# A nanobody against p-hydroxyphenylacetate 3-hydroxylase reductase

The target is the reductase component of p-hydroxyphenylacetate 3-hydroxylase from Burkholderiaceae. The site combines an arginine-bearing helix, an alanine-rich helix leading into a proline-rich loop, a tyrosine-flanked turn and a polar loop.

Target sequence: MMLFEEASVNATFDASHFRHALGRFATGVTIVTTTTPDGTPIGLTANSFNSVSLSPPLVLWSINKRSRSLEVFETSGRFAINVLCADQMPLAARFASPVPDRFEGVQWRSGRGGMPLFDGCVAWFECNLTFKYEGGDHFIFVGEVVDLHHCDRVPLLYAAGAYGVPTPHPDLAIG

Starting nanobody: EVQLVESGGGLVQAGGSLRLSCVASGISFYGTTAAWYRQPPGNERDWVATIYGQVQLYADSVKGRFTVSRDNAKNTLYLQMNSLEPEDTATYYCWDNDYQIWGQGTLVTVSS

Predicted starting complex, target first:
């Protein structure tokens, strides 16, 4: 085990510098969903999704320890990753916002595993929660993928504090 | 050490305007999802506005009158409130969704 010193004791950067540096790493955008024991859908926007393993098929995302949804995700033991397309930026904003009822007026369906899935995504992963690790002010949730789908749509991206869409690399865009 | 501090509240006559500020310390507003809430006297805290990347969302009761914005250089979230009505009287709170923290609130009173 490696014991790390707190970065703030010897850090040469502050919170703003750290956030700006993190923003240079482009990500997709997801909405991670689960259900309460009585079947009420729960969801939140996240850009911490990443792959972990091909065999077994593992993915991860992280959740703030102060999130009101934490207990539901832990109790459910299941979640779905909804990878958003470019047209779904309003949906991403809604599930990152504390609006009174995130699911009101939103088109969704239950997946084969019972998790809320949004139509029109570029990919869906339904997962069993397999591991939970400490990560400072977040937990890291690792899930084993038990069902998935994907389609050929333009994904929603996040980089440098802004949302966008991919374009072909200029060396590959030969007209 | 980590905190959000609202300011700019006060007494204003109906039809008037105020600009609220929320300054963050110990965290950065860069790229986060941040919001304004308000708590009318004797009522629960209600959502007002959210800024999410380049997208702003508003509660129906404030659309067209309020504008949320962010100045990353000053690490500050703003709420511009125009055409204020007595029903806008409340303590206004700043919220950052990524850090899951609240500010202390600033009181806005709109007199008729």
């Amino acid at each position: 085990m490696m014991l790390f010193e707190e970065a703030s004791v010897n850090a040469t950067f502050d919170a703003s510098h750290f956030r700006h540096a993190l923003g240079r790493f482009a990500t997709g955008v997801t909405i991670v969903t689960t259900t309460t024991p009585d079947g009420t859908p729960i969801g939140l926007t996240a850009n911490s999704f990443n792959s972990v393993s091909l065999s077994p098929p593992l993915v991860l995302w992280s959740i703030n320890k102060r999130s009101r949804s934490l207990e539901v995700f832990e109790t459910s033991g299941r979640f779905a990753i909804n990878v958003l397309c470019a047209d779904q930026m309003p949906l991403a904003a809604r599930f990152a916002s504390p609006v009174p009822d995130r699911f009101e007026g939103v088109q969704w369906r239950s997946g084969r595993g019972g998790m809320p899935l949004f139509d029109g995504c570029v990919a869906w992963f339904e997962c069993n929660l397999t591991f939970k690790y400490e990560g400072g002010d977040h937990f890291i949730f690792v899930g084993e993928v038990v069902d998935l789908h994907h389609c050929d749509r333009v994904p929603l991206l996040y980089a440098a504090g802004a949302y966008g869409v991919p374009t072909p690399h200029p060396d590959l865009a030969i007209g | 050490e980590v905190q959000l501090v609202e300011s700019g509240g006060g007494l204003v006559q109906a039809g008037g305007s105020l600009r609220l500020s929320c300054v963050a310390s110990g965290i950065s507003f860069y790229g986060t999802t941040a919001a304004w809430y308000r708590q009318p006297p004797g009522n629960e805290r209600d959502w007002v506005a959210t800024i999410y990347g380049q997208v702003q969302l508003y509660a129906d009761s404030v659309k067209g009158r309020f504008t949320v914005s962010r100045d990353n250089a000053k690490n500050t979230l703003y709420l511009q409130m125009n055409s204020l009505e007595p029903e806008d009287t409340a303590t206004y709170y700043c919220w950052d969704n990524d850090y899951q923290i609240w500010g202390q609130g600033t009181l806005v009173t709109v007199s008729s």

All structures and binding outcomes here are computational estimates, with nothing measured experimentally. Numbering is sequential along each chain and follows no antibody scheme. Mutations are always in the nanobody, and each mutant is built on and compared with the best design so far, called the reference.

## CDR1, CDR2 and their neighbors

Thr32Glu changes a CDR1 residue that only grazes target Arg19. Predicted affinity is essentially unchanged, so the reference stays. Glu32 rests against Arg19, which gains a salt bridge to nanobody Asp96 but loses hydrogen bonds to the nanobody backbone at Tyr30 and Gly31. Gains and losses may simply cancel.

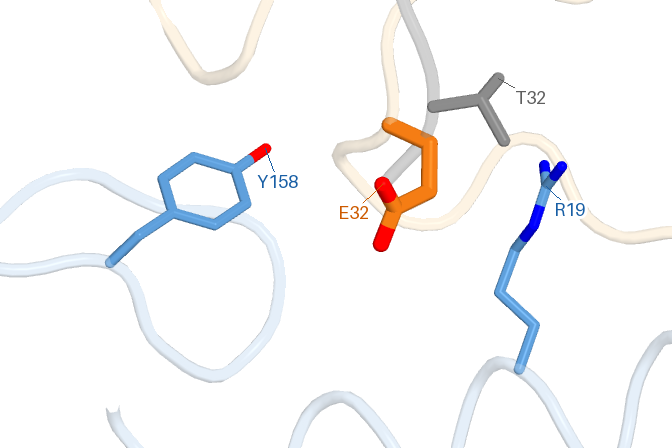
Thr32Glu, with the old side chain in gray, the new one in orange, and target Arg19 and Tyr158 in blue. Only one of the repeated predictions is pictured each time, with dashes for its possible hydrogen bonds; the text goes by what most predictions agree on, which may be fewer bonds.

Next come Gln54Ser and Tyr99Phe. In CDR2, Gln54 lies against target Ala162 and Tyr163 and hydrogen-bonds to the latter's backbone, while CDR3's Tyr99 brushes target Arg19, Asn64 and Arg66. Computed binding goes down. No reliable bound structure emerges, but serine may be too short to reach that backbone.

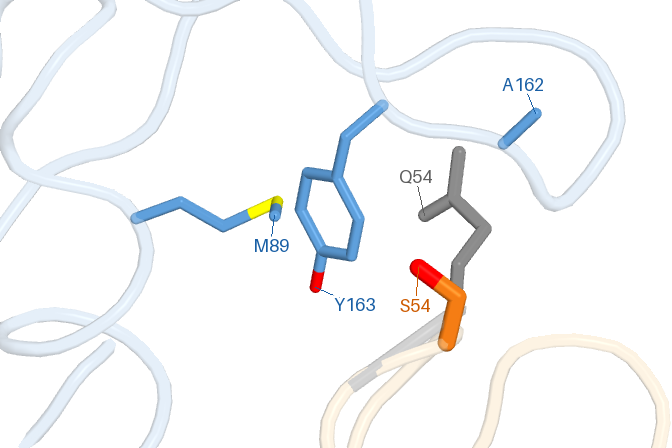
Gln54Ser beside target Met89, Ala162 and Tyr163.

Thr33Trp and Gln100Asn replace a CDR1 contact with target Ala96 and a CDR3 contact with target Asn64 and Arg66. The mutant ranks far lower. Its placement is uncertain; tryptophan could crowd Ala96, though the shorter amide may also contribute.

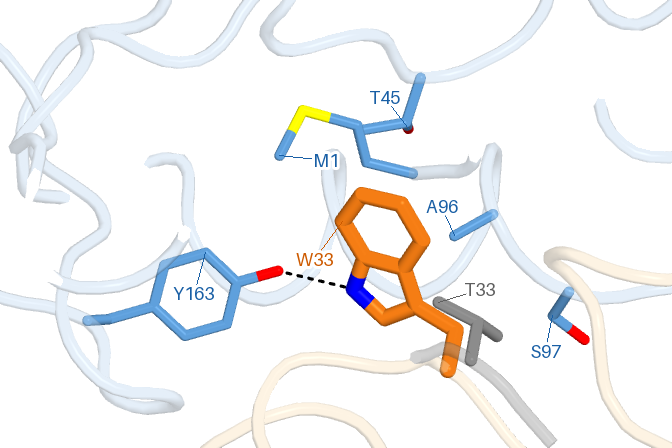
Thr33Trp among target Thr45, Ala96, Ser97 and Tyr163.

Gly31Asp, Thr50Ile and Tyr52Asp come together. The Gly31 backbone hydrogen-bonds to target Arg19 and Tyr158, Thr50 bonds to target Ser97, and Tyr52 covers a target patch including Ala93, Ala96 and Tyr163. The calculation disfavors the combination. Isoleucine cannot keep threonine's side-chain hydrogen bond, but without a dependable model the cause stays open.

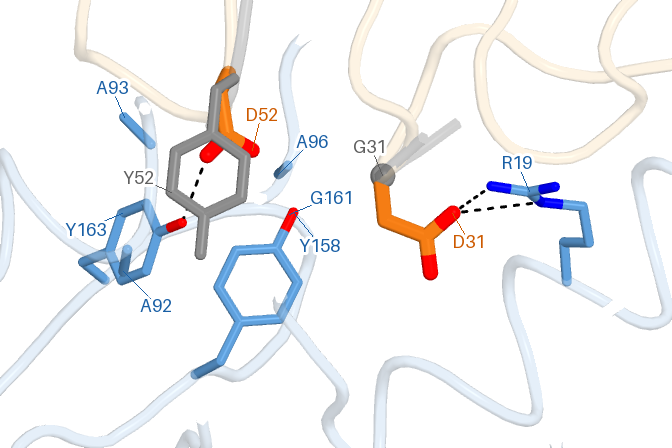
Tyr52Asp and Gly31Asp with target Arg19, Ala93, Ala96, Tyr158 and Tyr163.

Another mutant combines Tyr30Thr, Gly53Ser and Leu57Phe. Tyr30 nestles against target Arg19, His20 and Ala160, Gly53 skims target Gly161, and Leu57 meets target Ala93. Predicted affinity decreases sharply. The new contacts cannot be assigned, although losing the broad aromatic surface of Tyr30 is a plausible cost.

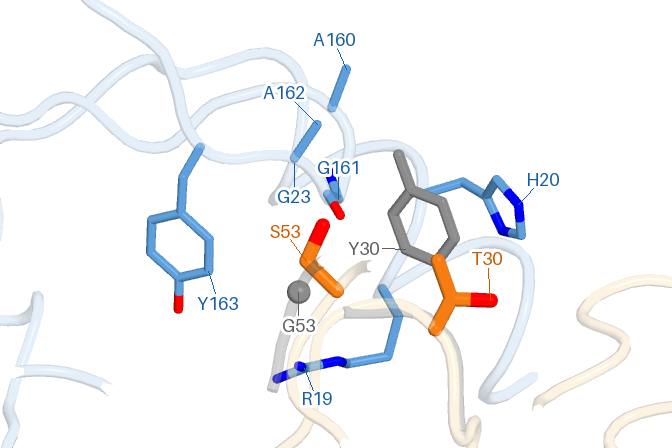
Tyr30Thr and Gly53Ser overlaid on the reference pose, near target Arg19, His20, Ala160 and Gly161.

Thr50Asn alone alters the CDR2 residue that touches and hydrogen-bonds to target Ser97. This mutant ranks lower. It yields no trustworthy pose, so I can only suggest that the longer amide fits less well among its present neighbors.

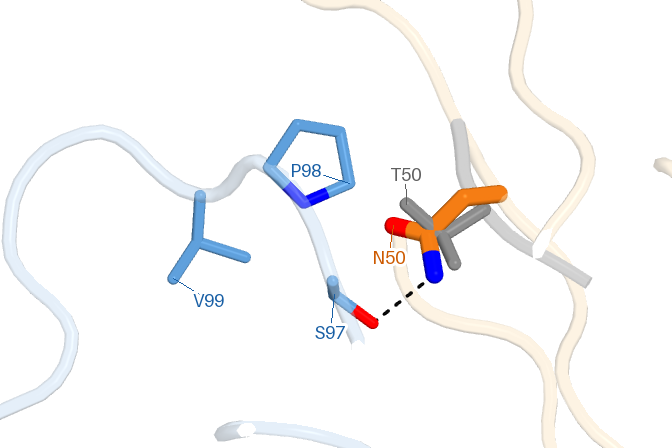
Thr50Asn next to target Ser97, Pro98 and Val99.

## Around target Arg19 and Gly161

Ser28Thr and Tyr99Thr change a CDR1 serine lying against target Ser16 and Arg19, and the CDR3 tyrosine that lightly contacts the same arginine. Computed binding drops. With the geometry unresolved, either the added methyl group or the missing ring could be responsible.

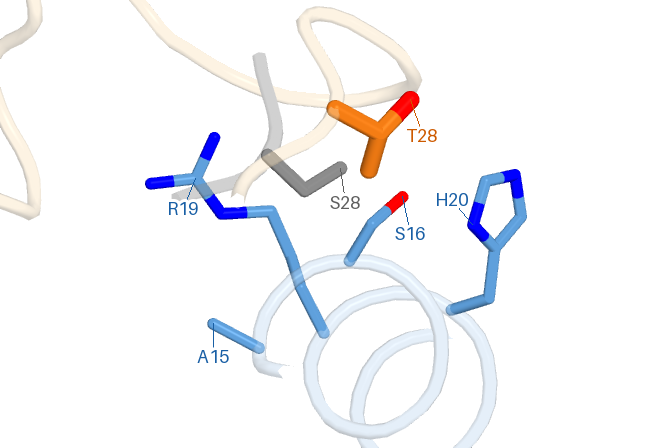
Ser28Thr alongside target Ala15, Ser16, Arg19 and His20.

In the mutant carrying Thr32Pro, Thr33Ile and Tyr99Ile, the main original contact is between Thr33 and target Ala96; the other two residues have only glancing contacts, including with target Arg19. The calculation strongly disfavors it. No clear binding mode appears. Proline might distort CDR1, but its effect cannot be separated from those of the isoleucines.

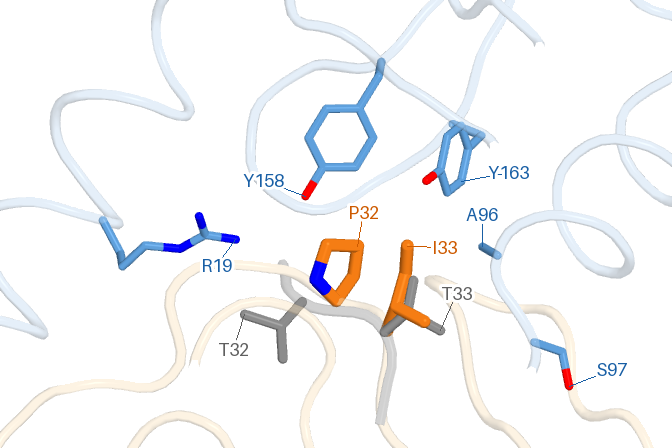
Thr33Ile and Thr32Pro overlaid on the reference pose, near target Arg19, Ala96, Ser97 and Tyr158.

Gly53Leu, Gln54Glu and Leu57Phe all fall in CDR2, facing target Gly161, Tyr163 and Ala93 respectively. Predicted affinity falls steeply, leaving the starting design as the reference. The complex is too uncertain to inspect. Added bulk may crowd the loop, and glutamate lacks glutamine's side-chain hydrogen-bond donor.

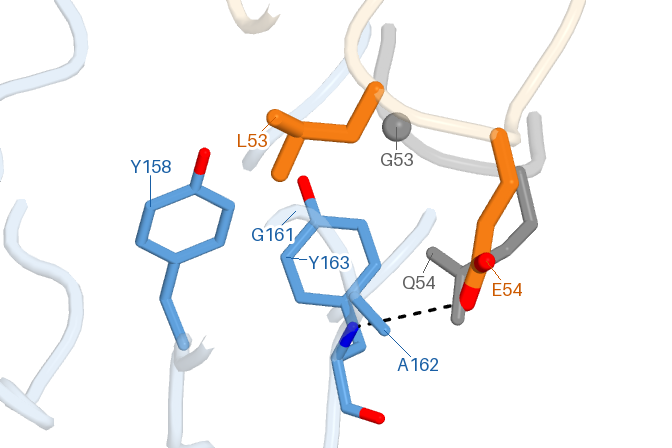
Gln54Glu and Gly53Leu beside target Tyr158, Gly161, Ala162 and Tyr163.

## The CDR2 and CDR3 surfaces

Gly53Ala adds a methyl group near target Gly161, while Gln100Tyr replaces the glutamine against target Asn64 and Arg66. Computed binding goes up, and both mutations enter the reference. Ala53 now touches target Tyr163. Tyr100 keeps the old contacts, reaches target Ser67 and uses its backbone to hydrogen-bond to Arg66. Nanobody Trp47 also picks up target Pro100. Fuller packing probably helps, though neither mutation is tested alone.

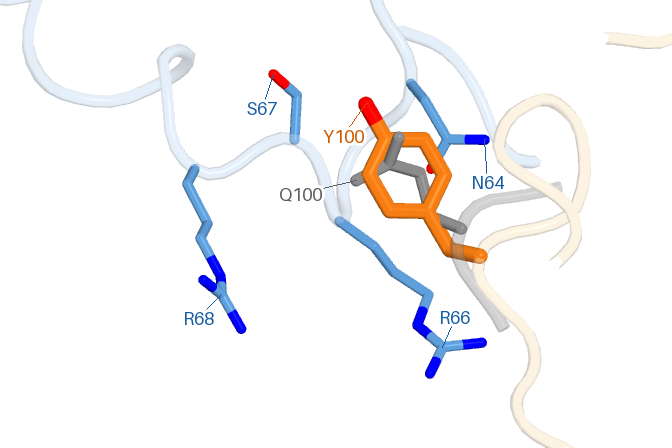
Gln100Tyr with target Asn64, Arg66, Ser67 and Arg68.

Thr50Asn, Tyr52Glu and Asp98Glu follow. In the reference, Thr50 bonds to target Ser97, Tyr52 covers target Ala92, Ala93 and Ala96 and bonds to target Tyr163, and CDR3's Asp98 forms a salt bridge with target Arg19. Predicted affinity increases greatly, and all three are carried forward.

Asn50 keeps the Ser97 bond and adds contact with target Pro98, Glu52 still bonds to Tyr163, and nanobody Thr33 gains a hydrogen bond to the target's Ala96 backbone. Glu98 loses the salt bridge, while its backbone bonds to target Asn64. Since Thr50Asn alone ranks lower in the starting design, its effect may depend on context, perhaps on having a smaller neighbor at position 52.

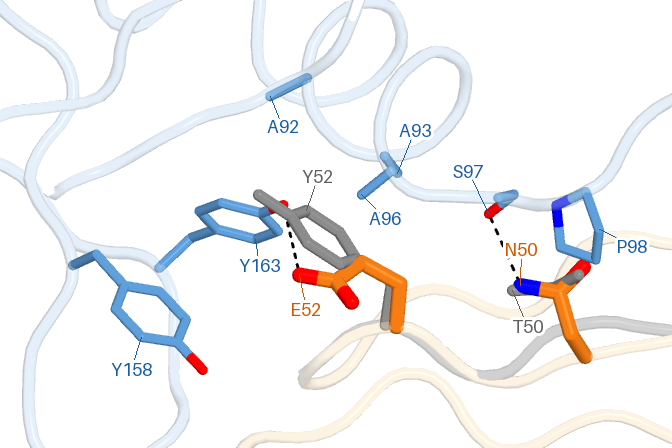
Tyr52Glu and Thr50Asn among target Ala93, Ala96, Ser97, Pro98 and Tyr163.

Glu98Asp reverts the residue whose backbone now bonds to target Asn64. The mutant ranks higher and becomes the reference. Asp98 retains that bond and recovers the salt bridge to target Arg19, suggesting that the shorter acid positions its charge better. The preceding gain therefore appears to come from the pair at positions 50 and 52.

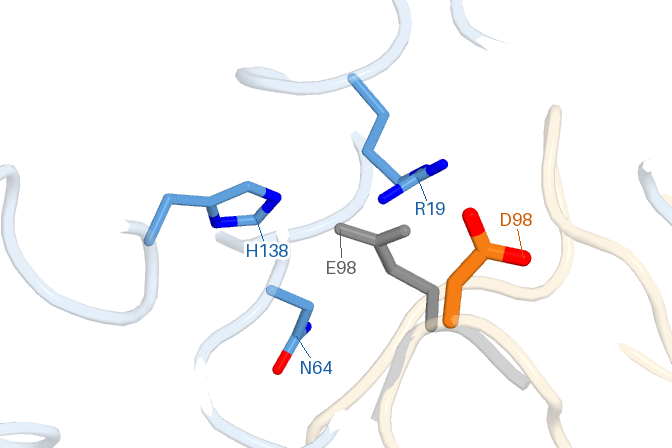
Glu98Asp near target Arg19, Asn64 and His138.

## Along the target's helices and proline-rich loop

Ser28Leu and Leu57Gly alter residues touching target Ser16 and target Ala93 and Arg94, respectively. Computed binding goes down a long way. Leu28 adds contact with target His20, but Gly57 makes no lasting contact, and nanobody Trp47 and Asn50 lose packing against target Pro98 and Ser97. Removing Leu57 may loosen this whole side, though Leu28 could share the blame.

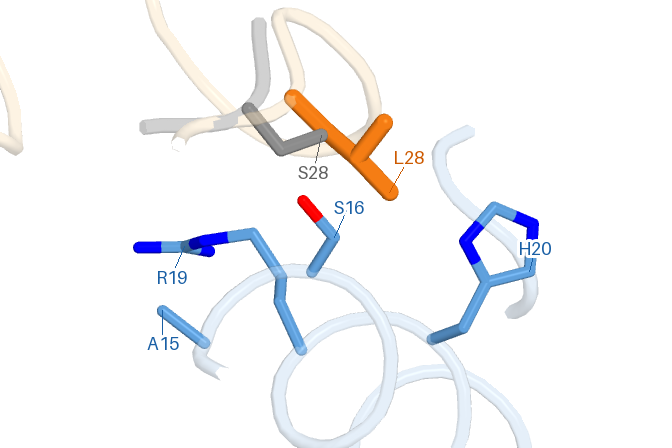
Ser28Leu beside target Ala15, Ser16, Arg19 and His20.

Tyr30Phe removes the hydroxyl that bonds to the backbone of target Ala160, keeping the ring that lies against target Arg19 and His20. The ranking is about level, and Tyr30 stays. Phe30 preserves the ring contacts and adds target Gly161, suggesting that the ring matters more than the hydroxyl. Nanobody Asp98 also loses its salt bridge, so that bridge may not fully explain the advantage of aspartate.

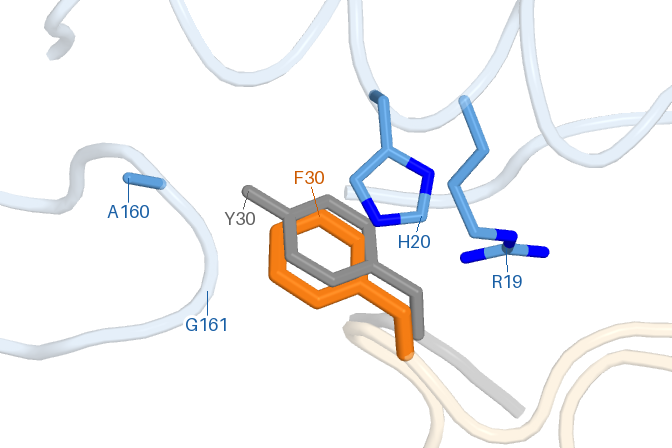
Tyr30Phe with target Arg19, His20, Ala160 and Gly161.

Asn97Trp enlarges a CDR3 residue that only just reaches target Ala96 and Pro98. It is heavily disfavored by the calculation and is not kept. Trp97 lies against target Ala96, Ser97 and Pro98, while the backbone of nanobody Tyr99 loses its bond to target Arg66. The ring may displace CDR3, but these contacts hardly explain so large a drop.

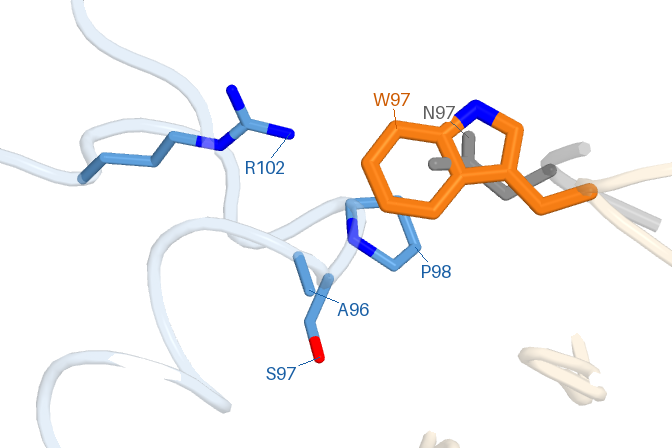
Asn97Trp near target Ala96, Ser97, Pro98 and Arg102.

## The whole interface

The best design is the reference reached with Glu98Asp, differing from the start by Thr50Asn, Tyr52Glu, Gly53Ala and Gln100Tyr. It ranks far higher than the start, and its interface is confidently predicted.

Final nanobody: EVQLVESGGGLVQAGGSLRLSCVASGISFYGTTAAWYRQPPGNERDWVANIEAQVQLYADSVKGRFTVSRDNAKNTLYLQMNSLEPEDTATYYCWDNDYYIWGQGTLVTVSS

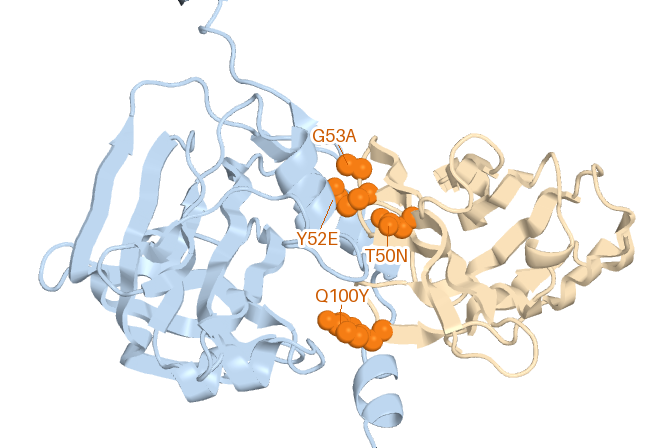
The final complex, with the target in pale blue, the nanobody in pale orange and the side chains that differ from the start as orange spheres.

Around target Arg19, the predictions favor an aromatic ring at nanobody position 30 and aspartate over glutamate at 98. For the surface spanning target Ser97, Pro98 and Tyr163, they favor the polar nanobody pair Asn50 and Glu52, with Gln54 bonding to the target backbone and framework Tyr37 and Trp47 against the proline-rich loop. They also favor a small Ala53 together with an aromatic Tyr100, which lies along target Asn64, Arg66 and Ser67.

The clearest thing to avoid is tryptophan at nanobody position 97. Mutants with bulk at 33 or 53, or with replacements for Ser28, Gln54, Leu57 or Tyr99, also rank lower, though that evidence comes only from combined mutations. Extra contact alone does not ensure higher predicted affinity here, and neighboring positions are best judged together.